Target sequence: MRGRPKAPLVLSESQREQLIALTMRRKTAQALALRARIVLACAEGIDNQTVATRQRVTSPTVSKWRSRFINHRVDGLLDAHRAREHRGRSTTPR

Starting nanobody sequence: DVQLQESGGGLVQAGGSLRLSCAASGSISEFLYMGWWRQAPGKEREFVARILGPRFIKLADSVKGRFTISIDSAENTLALQMNRLKPEDTAVYYCFASEVGHYWGQGTQVTVSS

Backbone model:
């Protein structure tokens, strides 16, 4: 067990394959490929600081995309505009 | 800036075994995933095996039960153990690794004679 437990990031086989495909496709936007790599690494149990170092981002960035995937799966990795379309984002019912 | 070098290819009779190795210029533990692809003459490069961390291995259906992918931490190499080889396994085998970028080796020839 590596340090204090965080909310586990568990991938189904289908989700893992989908994320790997995103990292491998030539036409995947670089930002989306990065986010997929972050999620794959987190699912392996690699701590956020190590993921941040390997992916050349900050620990808050890793934490952001980890949370987005936990809450919304692949849809949570899309740009911020698309992420706001999720029902749980609205703060103004009217 | 990452270099991958395959070794262990050669000529073997059907039913035989070979062990391929892939050496990396940096620490292999820092890759997100690694794997093996192969390309037979006149065909497109096809997936053979992938390892993502020590826990998640995928093999192509055509090699399940015959091939094993592993990481040798002491040697800092990726390995492909190929058993019960068939003429259809004849190809150039490429090591593949991913971290931020995608890296391919130059390939090693495997020839399986009947």
């Amino acid at each position: 067990m590596r340090g204090r437990p965080k909310a586990p990031l568990v991938l189904s086989e289908s989700q893992r394959e989908q994320l790997i495909a995103l990292t491998m496709r030539r036409k995947t936007a670089q930002a989306l490929a990065l986010r997929a790599r972050i999620v794959l690494a987190c699912a392996e149990g690699i701590d956020n600081q190590t993921v941040a170092t390997r992916q050349r981002v900050t620990s808050p960035t890793v934490s952001k995309w980890r949370s987005r995937f936990i809450n919304h799966r692949v849809d949570g990795l899309l740009d911020a505009h698309r992420a706001r379309e999720h029902r749980g984002r609205s703060t103004t019912p009217r | 800036d990452v270099q991958l070098q395959e070794s262990g290819g050669g000529l073997v009779q059907a039913g035989g075994s070979l062990r391929l190795s892939c050496a990396a210029s940096g620490s292999i533990s820092e890759f997100l995933y690694m794997g093996w692809w192969r390309q037979a003459p006149g065909k497109e490069r096809e997936f053979v095996a992938r390892i993502l961390g020590p826990r998640f291995i995928k093999l192509a259906d055509s090699v399940k039960g015959r091939f094993t992918i592993s990481i040798d931490s002491a040697e800092n190499t990726l390995a492909l153990q190929m058993n019960r080889l068939k003429p259809e396994d004849t190809a150039v085998y490429y090591c593949f690794a991913s971290e931020v970028g995608h890296y391919w080796g130059q390939g090693t020839q495997v020839t399986v004679s009947s």

The target is a helix-turn-helix domain-containing protein from Burkholderiales, and the sequence may represent a single domain of it. Residues are numbered sequentially along each chain, without an antibody numbering scheme.

The site is mostly helical. The target's Ile20, Met24, Leu40 and Ala41 offer nonpolar surface, among charged residues such as Arg16, Glu17, Arg37 and Glu44. The starting nanobody meets it with all three complementarity-determining regions (CDRs), and its framework residue Trp37 rests on the target's Met24.

All structures and binding changes come from a computational model that evaluates predicted interfaces, and none is measured. Each design is made from and compared with the template, the best design so far, which is initially the starting nanobody.

## Design 1: positions 52 and 56

Lysine in place of Leu52, together with tyrosine in place of Phe56, is computed to be strongly unfavorable. In the template, both CDR2 residues lie against the target's Glu44, with Leu52 also touching its Ile20 and Phe56 its Arg16. The mutant has no reliable predicted binding arrangement. A charge beside the target's Ile20 may be costly, but the two mutations cannot be separated, and neither is kept.

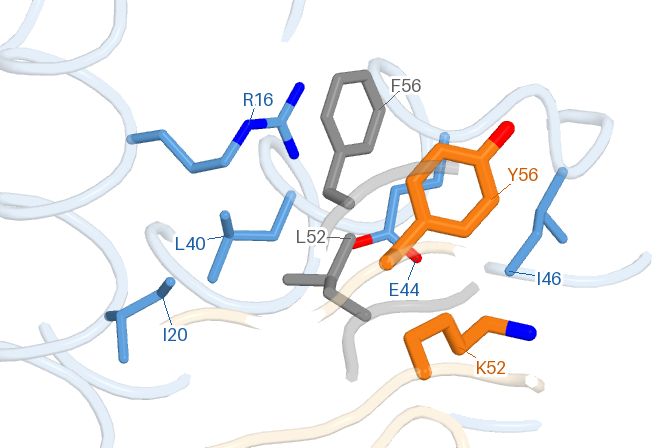
Lysine in place of Leu52 and tyrosine in place of Phe56 near the target's Arg16, Ile20 and Glu44, with old side chains gray, new ones orange and target residues blue. Only one of the repeated predictions is pictured each time, with dashes for its possible hydrogen bonds; the text follows the consensus of the predictions, so the two can differ.

## Design 2: position 55

Lysine in place of Arg55 in CDR2 is computed to be roughly neutral. The arginine forms a salt bridge with the target's Glu44, whereas the lysine makes no persistent contact despite having the same charge. This particular bridge therefore appears to contribute little. The template stays as it is.

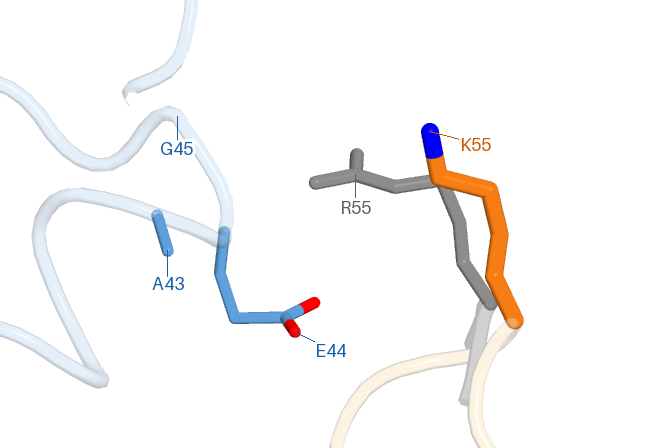
Lysine in place of Arg55, with the target's Ala43, Glu44 and Gly45.

## Design 3: position 32

Phenylalanine in place of Leu32 in CDR1 is computed to be highly unfavorable. The leucine nestles against the target's Arg37, Leu40 and Ala41, and with phenylalanine the complex is no longer predicted with confidence. Both side chains are hydrophobic, so the size and rigidity of the ring are the likelier problem. Leucine is retained.

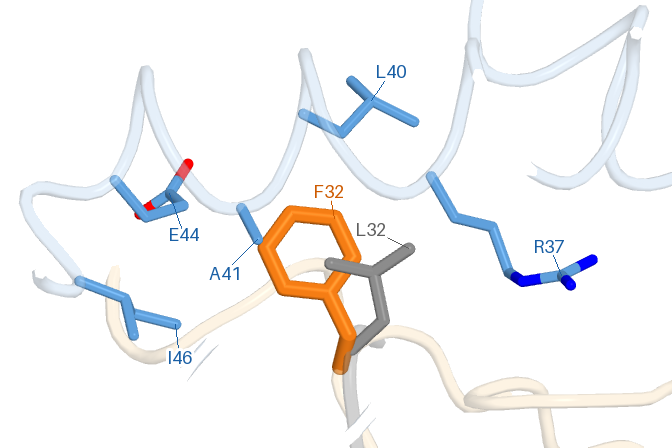
Phenylalanine in place of Leu32, beside the target's Arg37, Leu40 and Ala41.

## Design 4: positions 50 and 52

Proline in place of Arg50 and methionine in place of Leu52 are together computed to be very unfavorable. In the template, both CDR2 residues touch the target's Ile20, while Arg50 also pairs with its Glu17 and Leu52 meets its Glu44. The mutant cannot be placed reliably. Proline cannot form the salt bridge and may distort the backbone, although methionine could share the blame. Both are discarded.

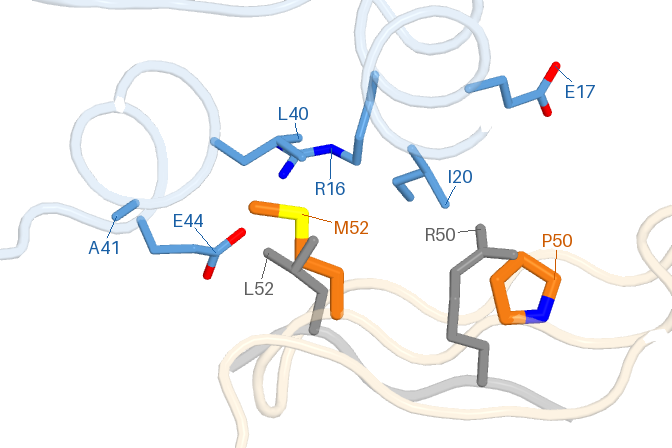
Proline in place of Arg50 and methionine in place of Leu52, with the target's Glu17, Ile20 and Glu44.

## Design 5: position 100

Glutamate in place of Val100 in CDR3 is computed to be unfavorable and is not kept. The valine hydrogen-bonds through its backbone to the target's Arg37, and the mutant's binding geometry is uncertain. An acid might seem suited to the nearby target arginines, but it must shed water to approach them and may be poorly placed to recover that cost.

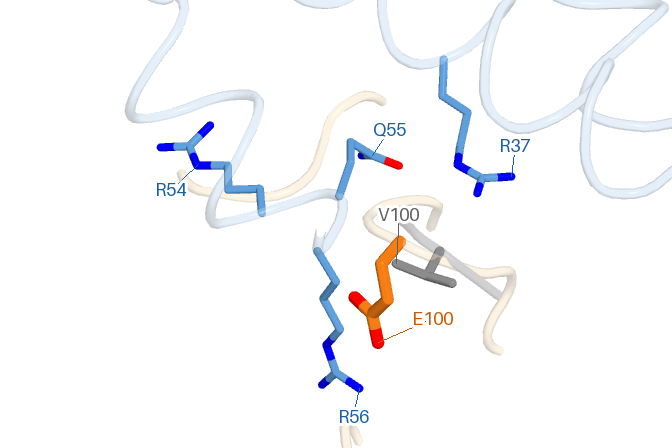
Glutamate in place of Val100, with the target's Arg37, Arg54, Gln55 and Arg56.

## Design 6: position 102

Phenylalanine in place of His102 in CDR3 is computed to be favorable. The histidine lies against the target's Met24 and hydrogen-bonds to the backbone of its Thr23. Phenylalanine keeps only the Met24 contact, and a nonpolar ring plausibly suits methionine well enough to offset the lost bond. The nanobody's Glu99 also gains a backbone hydrogen bond to the target's Gln55 and a salt bridge with its Arg56, which may contribute. This design becomes the template.

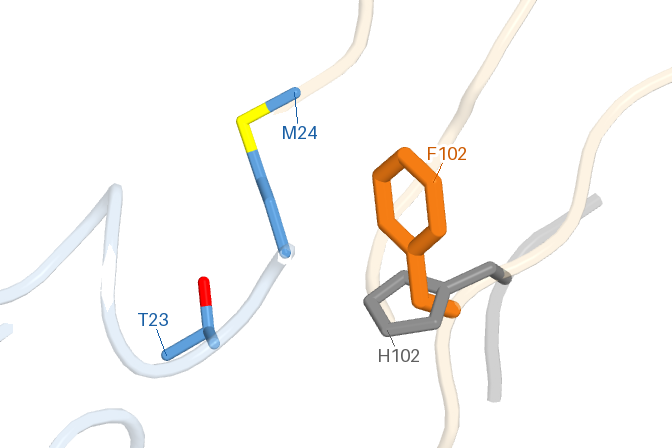
Phenylalanine in place of His102, next to the target's Thr23 and Met24.

## Design 7: position 52

Phenylalanine in place of Leu52 is computed to be markedly unfavorable. The leucine sits against the target's Ile20 and Glu44, while the mutant yields no dependable model of the complex. With no accompanying mutation, the loss belongs to this position, where an aromatic ring is probably too bulky. The template is unchanged.

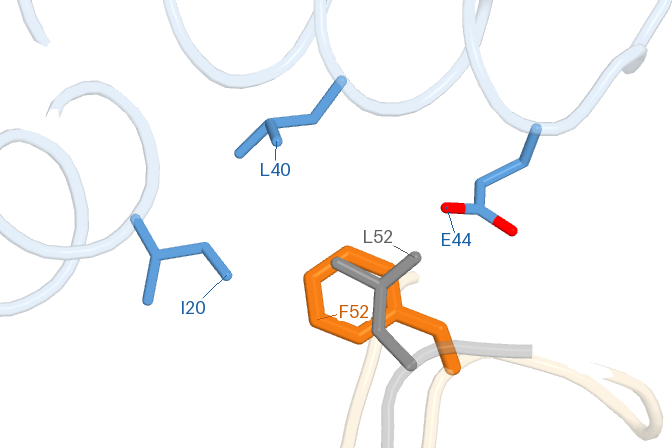
Phenylalanine in place of Leu52, among the target's Ile20, Leu40 and Glu44.

## Design 8: position 52

With valine in place of Leu52, the change is computed to be unfavorable. Valine still touches the target's Glu44 but exchanges its Ile20 for its Arg16. Elsewhere, the nanobody's Leu32 loses the target's Leu40, and the nanobody's Glu99 loses its bridge to the target's Arg56. Since both a larger and a smaller hydrophobic residue do worse, leucine's shape seems to matter, and it stays.

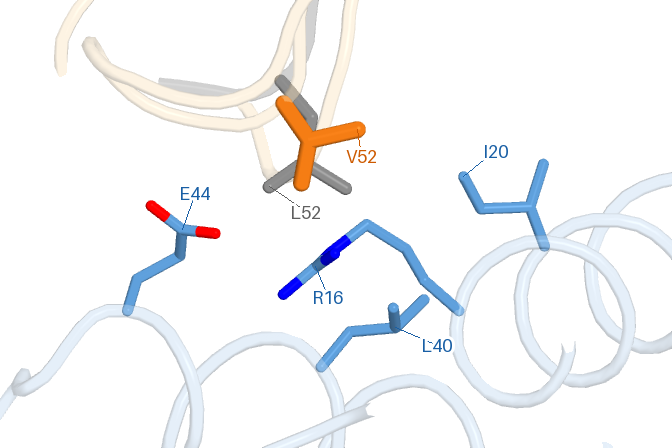
Valine in place of Leu52, with the target's Arg16, Ile20, Leu40 and Glu44.

## Design 9: positions 56 and 100

Arginine in place of Phe56, combined with alanine in place of Val100, is computed to be favorable. Like the phenylalanine, the new CDR2 arginine lies against the target's Arg16 and Glu44. It adds a salt bridge with that glutamate, at the price of bringing a positive charge near Arg16.

In CDR3, alanine keeps the backbone hydrogen bond to the target's Arg37, although valine's contact with the target's Arg56 is not seen in this model. The new bridge is a plausible source of the gain, but neither mutation is tested alone. Both enter the template.

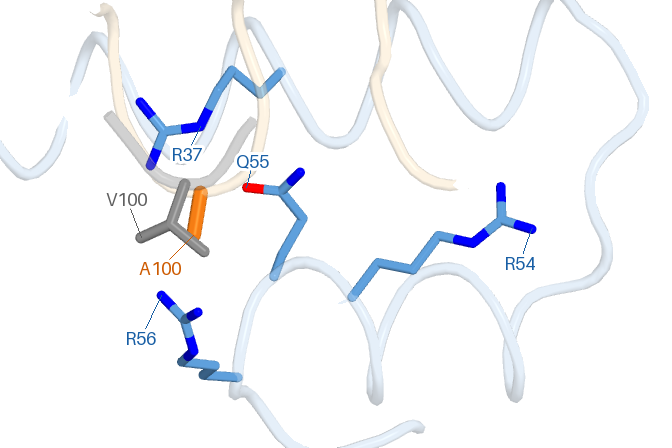
Alanine in place of Val100, with the target's Arg37, Arg54, Gln55 and Arg56.

## Design 10: positions 56 and 100

Isoleucine in place of the nanobody's Arg56, with aspartate in place of Ala100, is computed to be strongly unfavorable. The template's residues contact the target's Arg16, Glu44 and Arg37, but no trustworthy arrangement emerges for the mutant. Isoleucine cannot form the salt bridge to Glu44, and aspartate puts an acid where glutamate has already fared poorly. Either or both could be responsible, and neither is adopted.

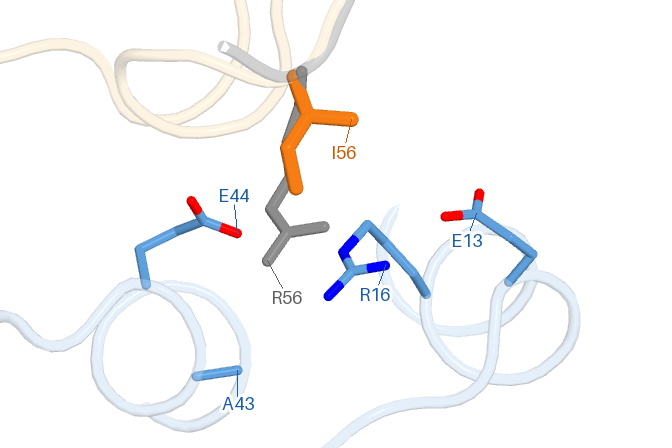
Isoleucine in place of the nanobody's Arg56, overlaid on the template's pose, with the target's Glu13, Arg16 and Glu44.

## Design 11: position 99

Threonine in place of Glu99 in CDR3 is computed to be favorable. The backbone hydrogen bonds to the target's Arg37 and Gln55 persist, while the salt bridge to its Arg56 disappears. The contacts alone do not explain the gain, though a short, neutral side chain may be easier to accommodate at the interface. Threonine is carried forward in the template.

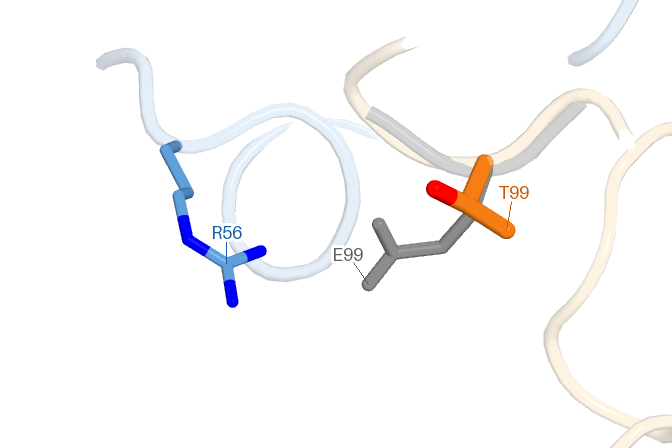
Threonine in place of Glu99, near the target's Arg56.

## Design 12: positions 56 and 96

Threonine in place of the nanobody's Arg56 and isoleucine in place of Phe96 are jointly computed to be unfavorable. Threonine still touches the target's Arg16 but forms a hydrogen bond to its Glu44 instead of a salt bridge. In CDR3, isoleucine does not maintain phenylalanine's contact with the target's Met24, and the nanobody's Tyr33 loses that residue too.

A new salt bridge between the nanobody's Lys58 and the target's Glu13 evidently does not compensate. The cost cannot be assigned to one mutation, and both are dropped.

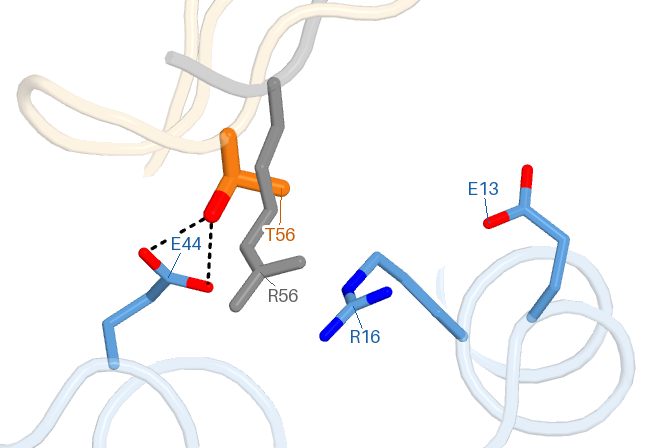
Threonine in place of the nanobody's Arg56, with the target's Glu13, Arg16 and Glu44.

## Design 13: position 33

Arginine in place of Tyr33 in CDR1 is computed to be highly unfavorable. The tyrosine covers the target's Ile20 and Met24 and hydrogen-bonds to its Thr23. With arginine, the predicted docking is unreliable, probably because a flexible, charged side chain is a poor substitute for a ring on this nonpolar surface. Tyrosine remains.

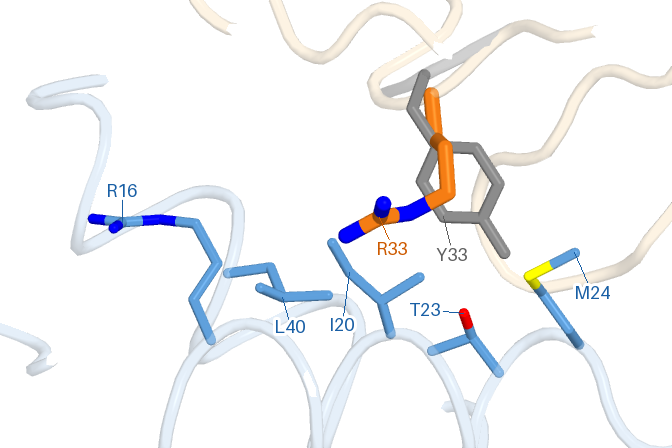
Arginine in place of Tyr33, superimposed on the template's pose, with the target's Ile20, Thr23 and Met24.

## Design 14: position 96

Tyrosine in place of Phe96 is computed to make little difference. Either ring rests on the target's Met24, so the hydroxyl appears to be tolerated. The nanobody's Trp104 gains a contact with the target's Arg26, and the nanobody's Arg45 no longer sits close to that positive charge, without a clear net benefit. The template keeps phenylalanine.

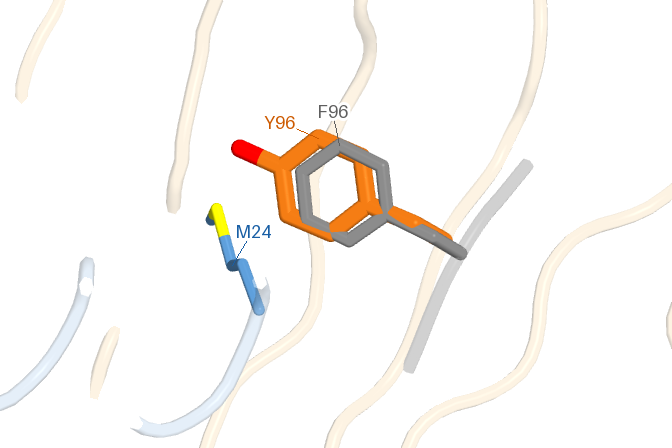
Tyrosine in place of Phe96, beside the target's Met24.

## Design 15: position 33

Leucine in place of Tyr33 is computed to be very unfavorable and is not kept. Leucine still touches the target's Met24 but loses its Ile20 and the hydrogen bond to its Thr23. The nanobody's Leu52 also shifts its contact from the target's Ile20 to Arg16. Hydrophobicity alone thus seems insufficient without tyrosine's reach, flat ring or hydroxyl.

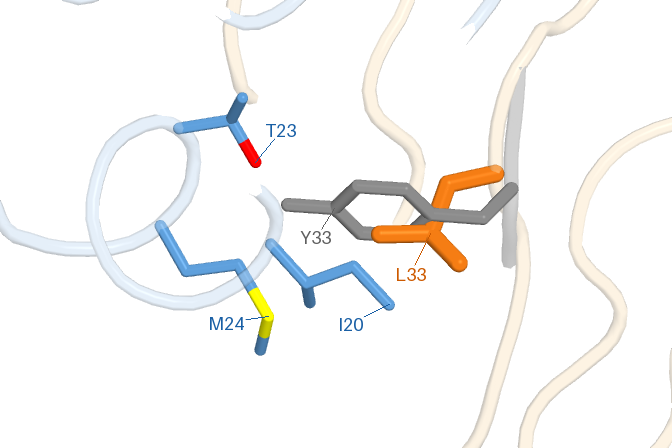
Leucine in place of Tyr33, with the target's Ile20, Thr23 and Met24.

## Design 16: position 33

Aspartate in place of Tyr33 is computed to be markedly unfavorable, and the model finds no convincing placement for the nanobody. A short, charged side chain is unlikely to cover the target's Ile20 and Met24 while reaching its Thr23, as tyrosine does. The template is retained.

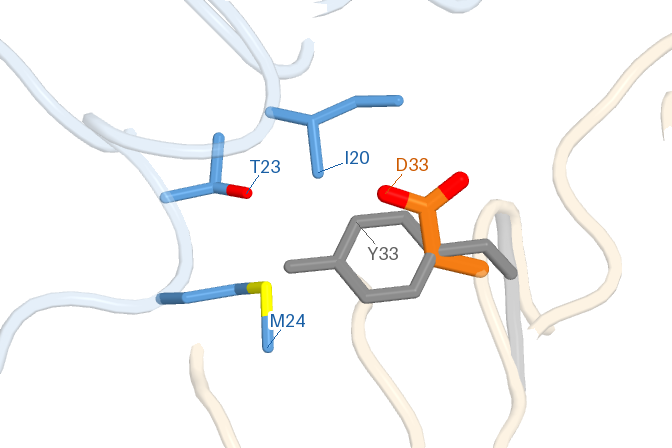
Aspartate in place of Tyr33, laid over the template's pose, with the target's Ile20, Thr23 and Met24.

## Design 17: positions 29 and 33

Glutamate in place of Ser29, together with aspartate in place of Tyr33, is computed to be strongly unfavorable. In the template, this CDR1 serine only grazes the target's Arg54, while the tyrosine engages its Ile20, Thr23 and Met24. The mutant's position is unresolved. Aspartate alone already causes a large predicted loss, so the result shows only that glutamate does not rescue it. Neither is kept.

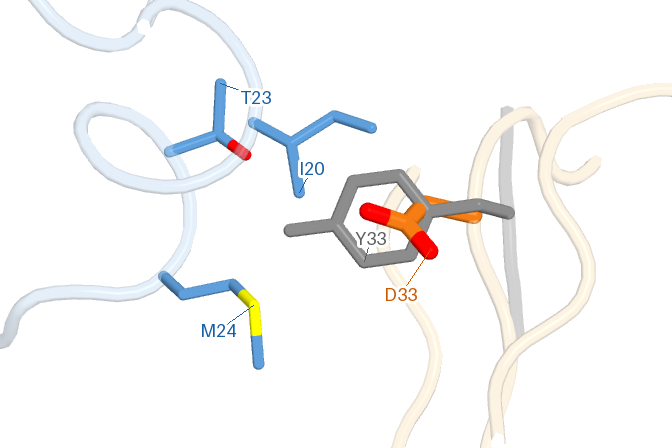
Aspartate in place of Tyr33 in the double mutant, overlaid on the template's pose, with the target's Ile20, Thr23 and Met24.

## Design 18: position 32

Proline in place of Leu32 is computed to be highly unfavorable, with no well-defined complex. Proline probably cannot fill the space that leucine occupies against the target's Arg37, Leu40 and Ala41, and it may also reshape CDR1 next to the nanobody's Tyr33. Leucine stays in the template.

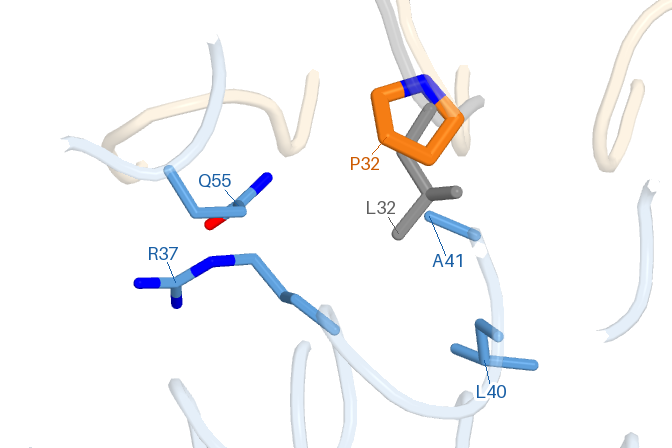
Proline in place of Leu32, superimposed on the template's pose, with the target's Arg37, Leu40 and Ala41.

## Design 19: position 32

Phenylalanine in place of Leu32, now in the updated template, is again computed to be very unfavorable. Leucine's packing against the target's Arg37, Leu40 and Ala41 gives way to an uncertain prediction. The intervening CDR2 and CDR3 mutations apparently make no room for the ring, and it is not adopted.

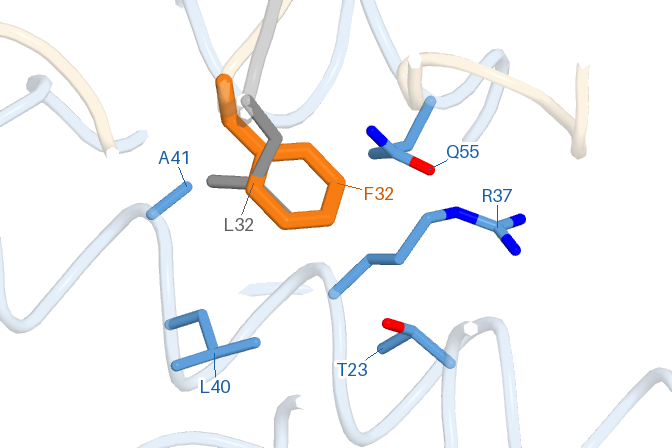
Phenylalanine in place of Leu32, with the target's Thr23, Arg37, Leu40, Ala41 and Gln55.

## The resulting nanobody

The best design overall is design 11, with this sequence: DVQLQESGGGLVQAGGSLRLSCAASGSISEFLYMGWWRQAPGKEREFVARILGPRRIKLADSVKGRFTISIDSAENTLALQMNRLKPEDTAVYYCFASTAGFYWGQGTQVTVSS

It carries arginine in place of Phe56, threonine in place of Glu99, alanine in place of Val100 and phenylalanine in place of His102. Together these mutations are computed to be strongly favorable relative to the start, and the interface is predicted with confidence.

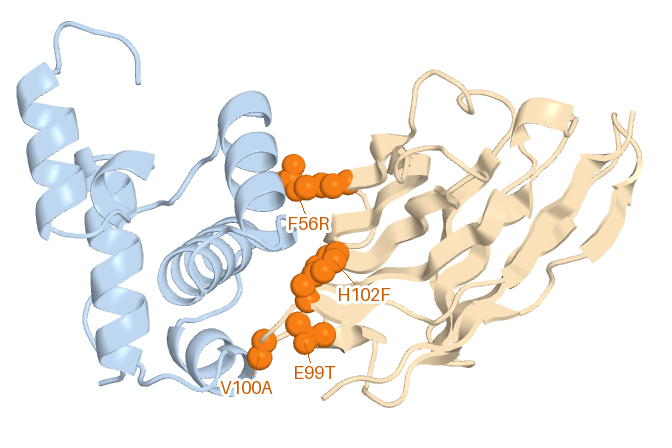
The whole final complex, with the target pale blue, the nanobody pale orange and the side chains that differ from the start as orange spheres.

## What the predictions favor

The predictions favor a closely fitted hydrophobic center. The nanobody needs leucine at position 32 against the target's Arg37, Leu40 and Ala41, tyrosine at 33 across its Ile20, Thr23 and Met24, and leucine at 52 against its Ile20 and Glu44. Every tested replacement at these positions does worse. Around the target's Met24, aromatic rings appear to suit: phenylalanine at nanobody position 102, phenylalanine or tyrosine at 96, and the unmutated Trp37.

Nearby, the best design pairs the nanobody's Arg50 and Lys58 with the target's Glu17, and the nanobody's Arg56 with the target's Glu44, although none of these residues is tested in isolation. Nanobody positions 99 and 100 hydrogen-bond through their backbones, both to the target's Arg37 and position 99 also to its Gln55, and small, uncharged side chains seem to serve best there.

The changes to avoid are aromatic bulk at nanobody position 32 or 52, proline at 32, a shorter side chain at 52, charge or loss of the ring at 33, and acids at 99 or 100, even though target arginines lie close by.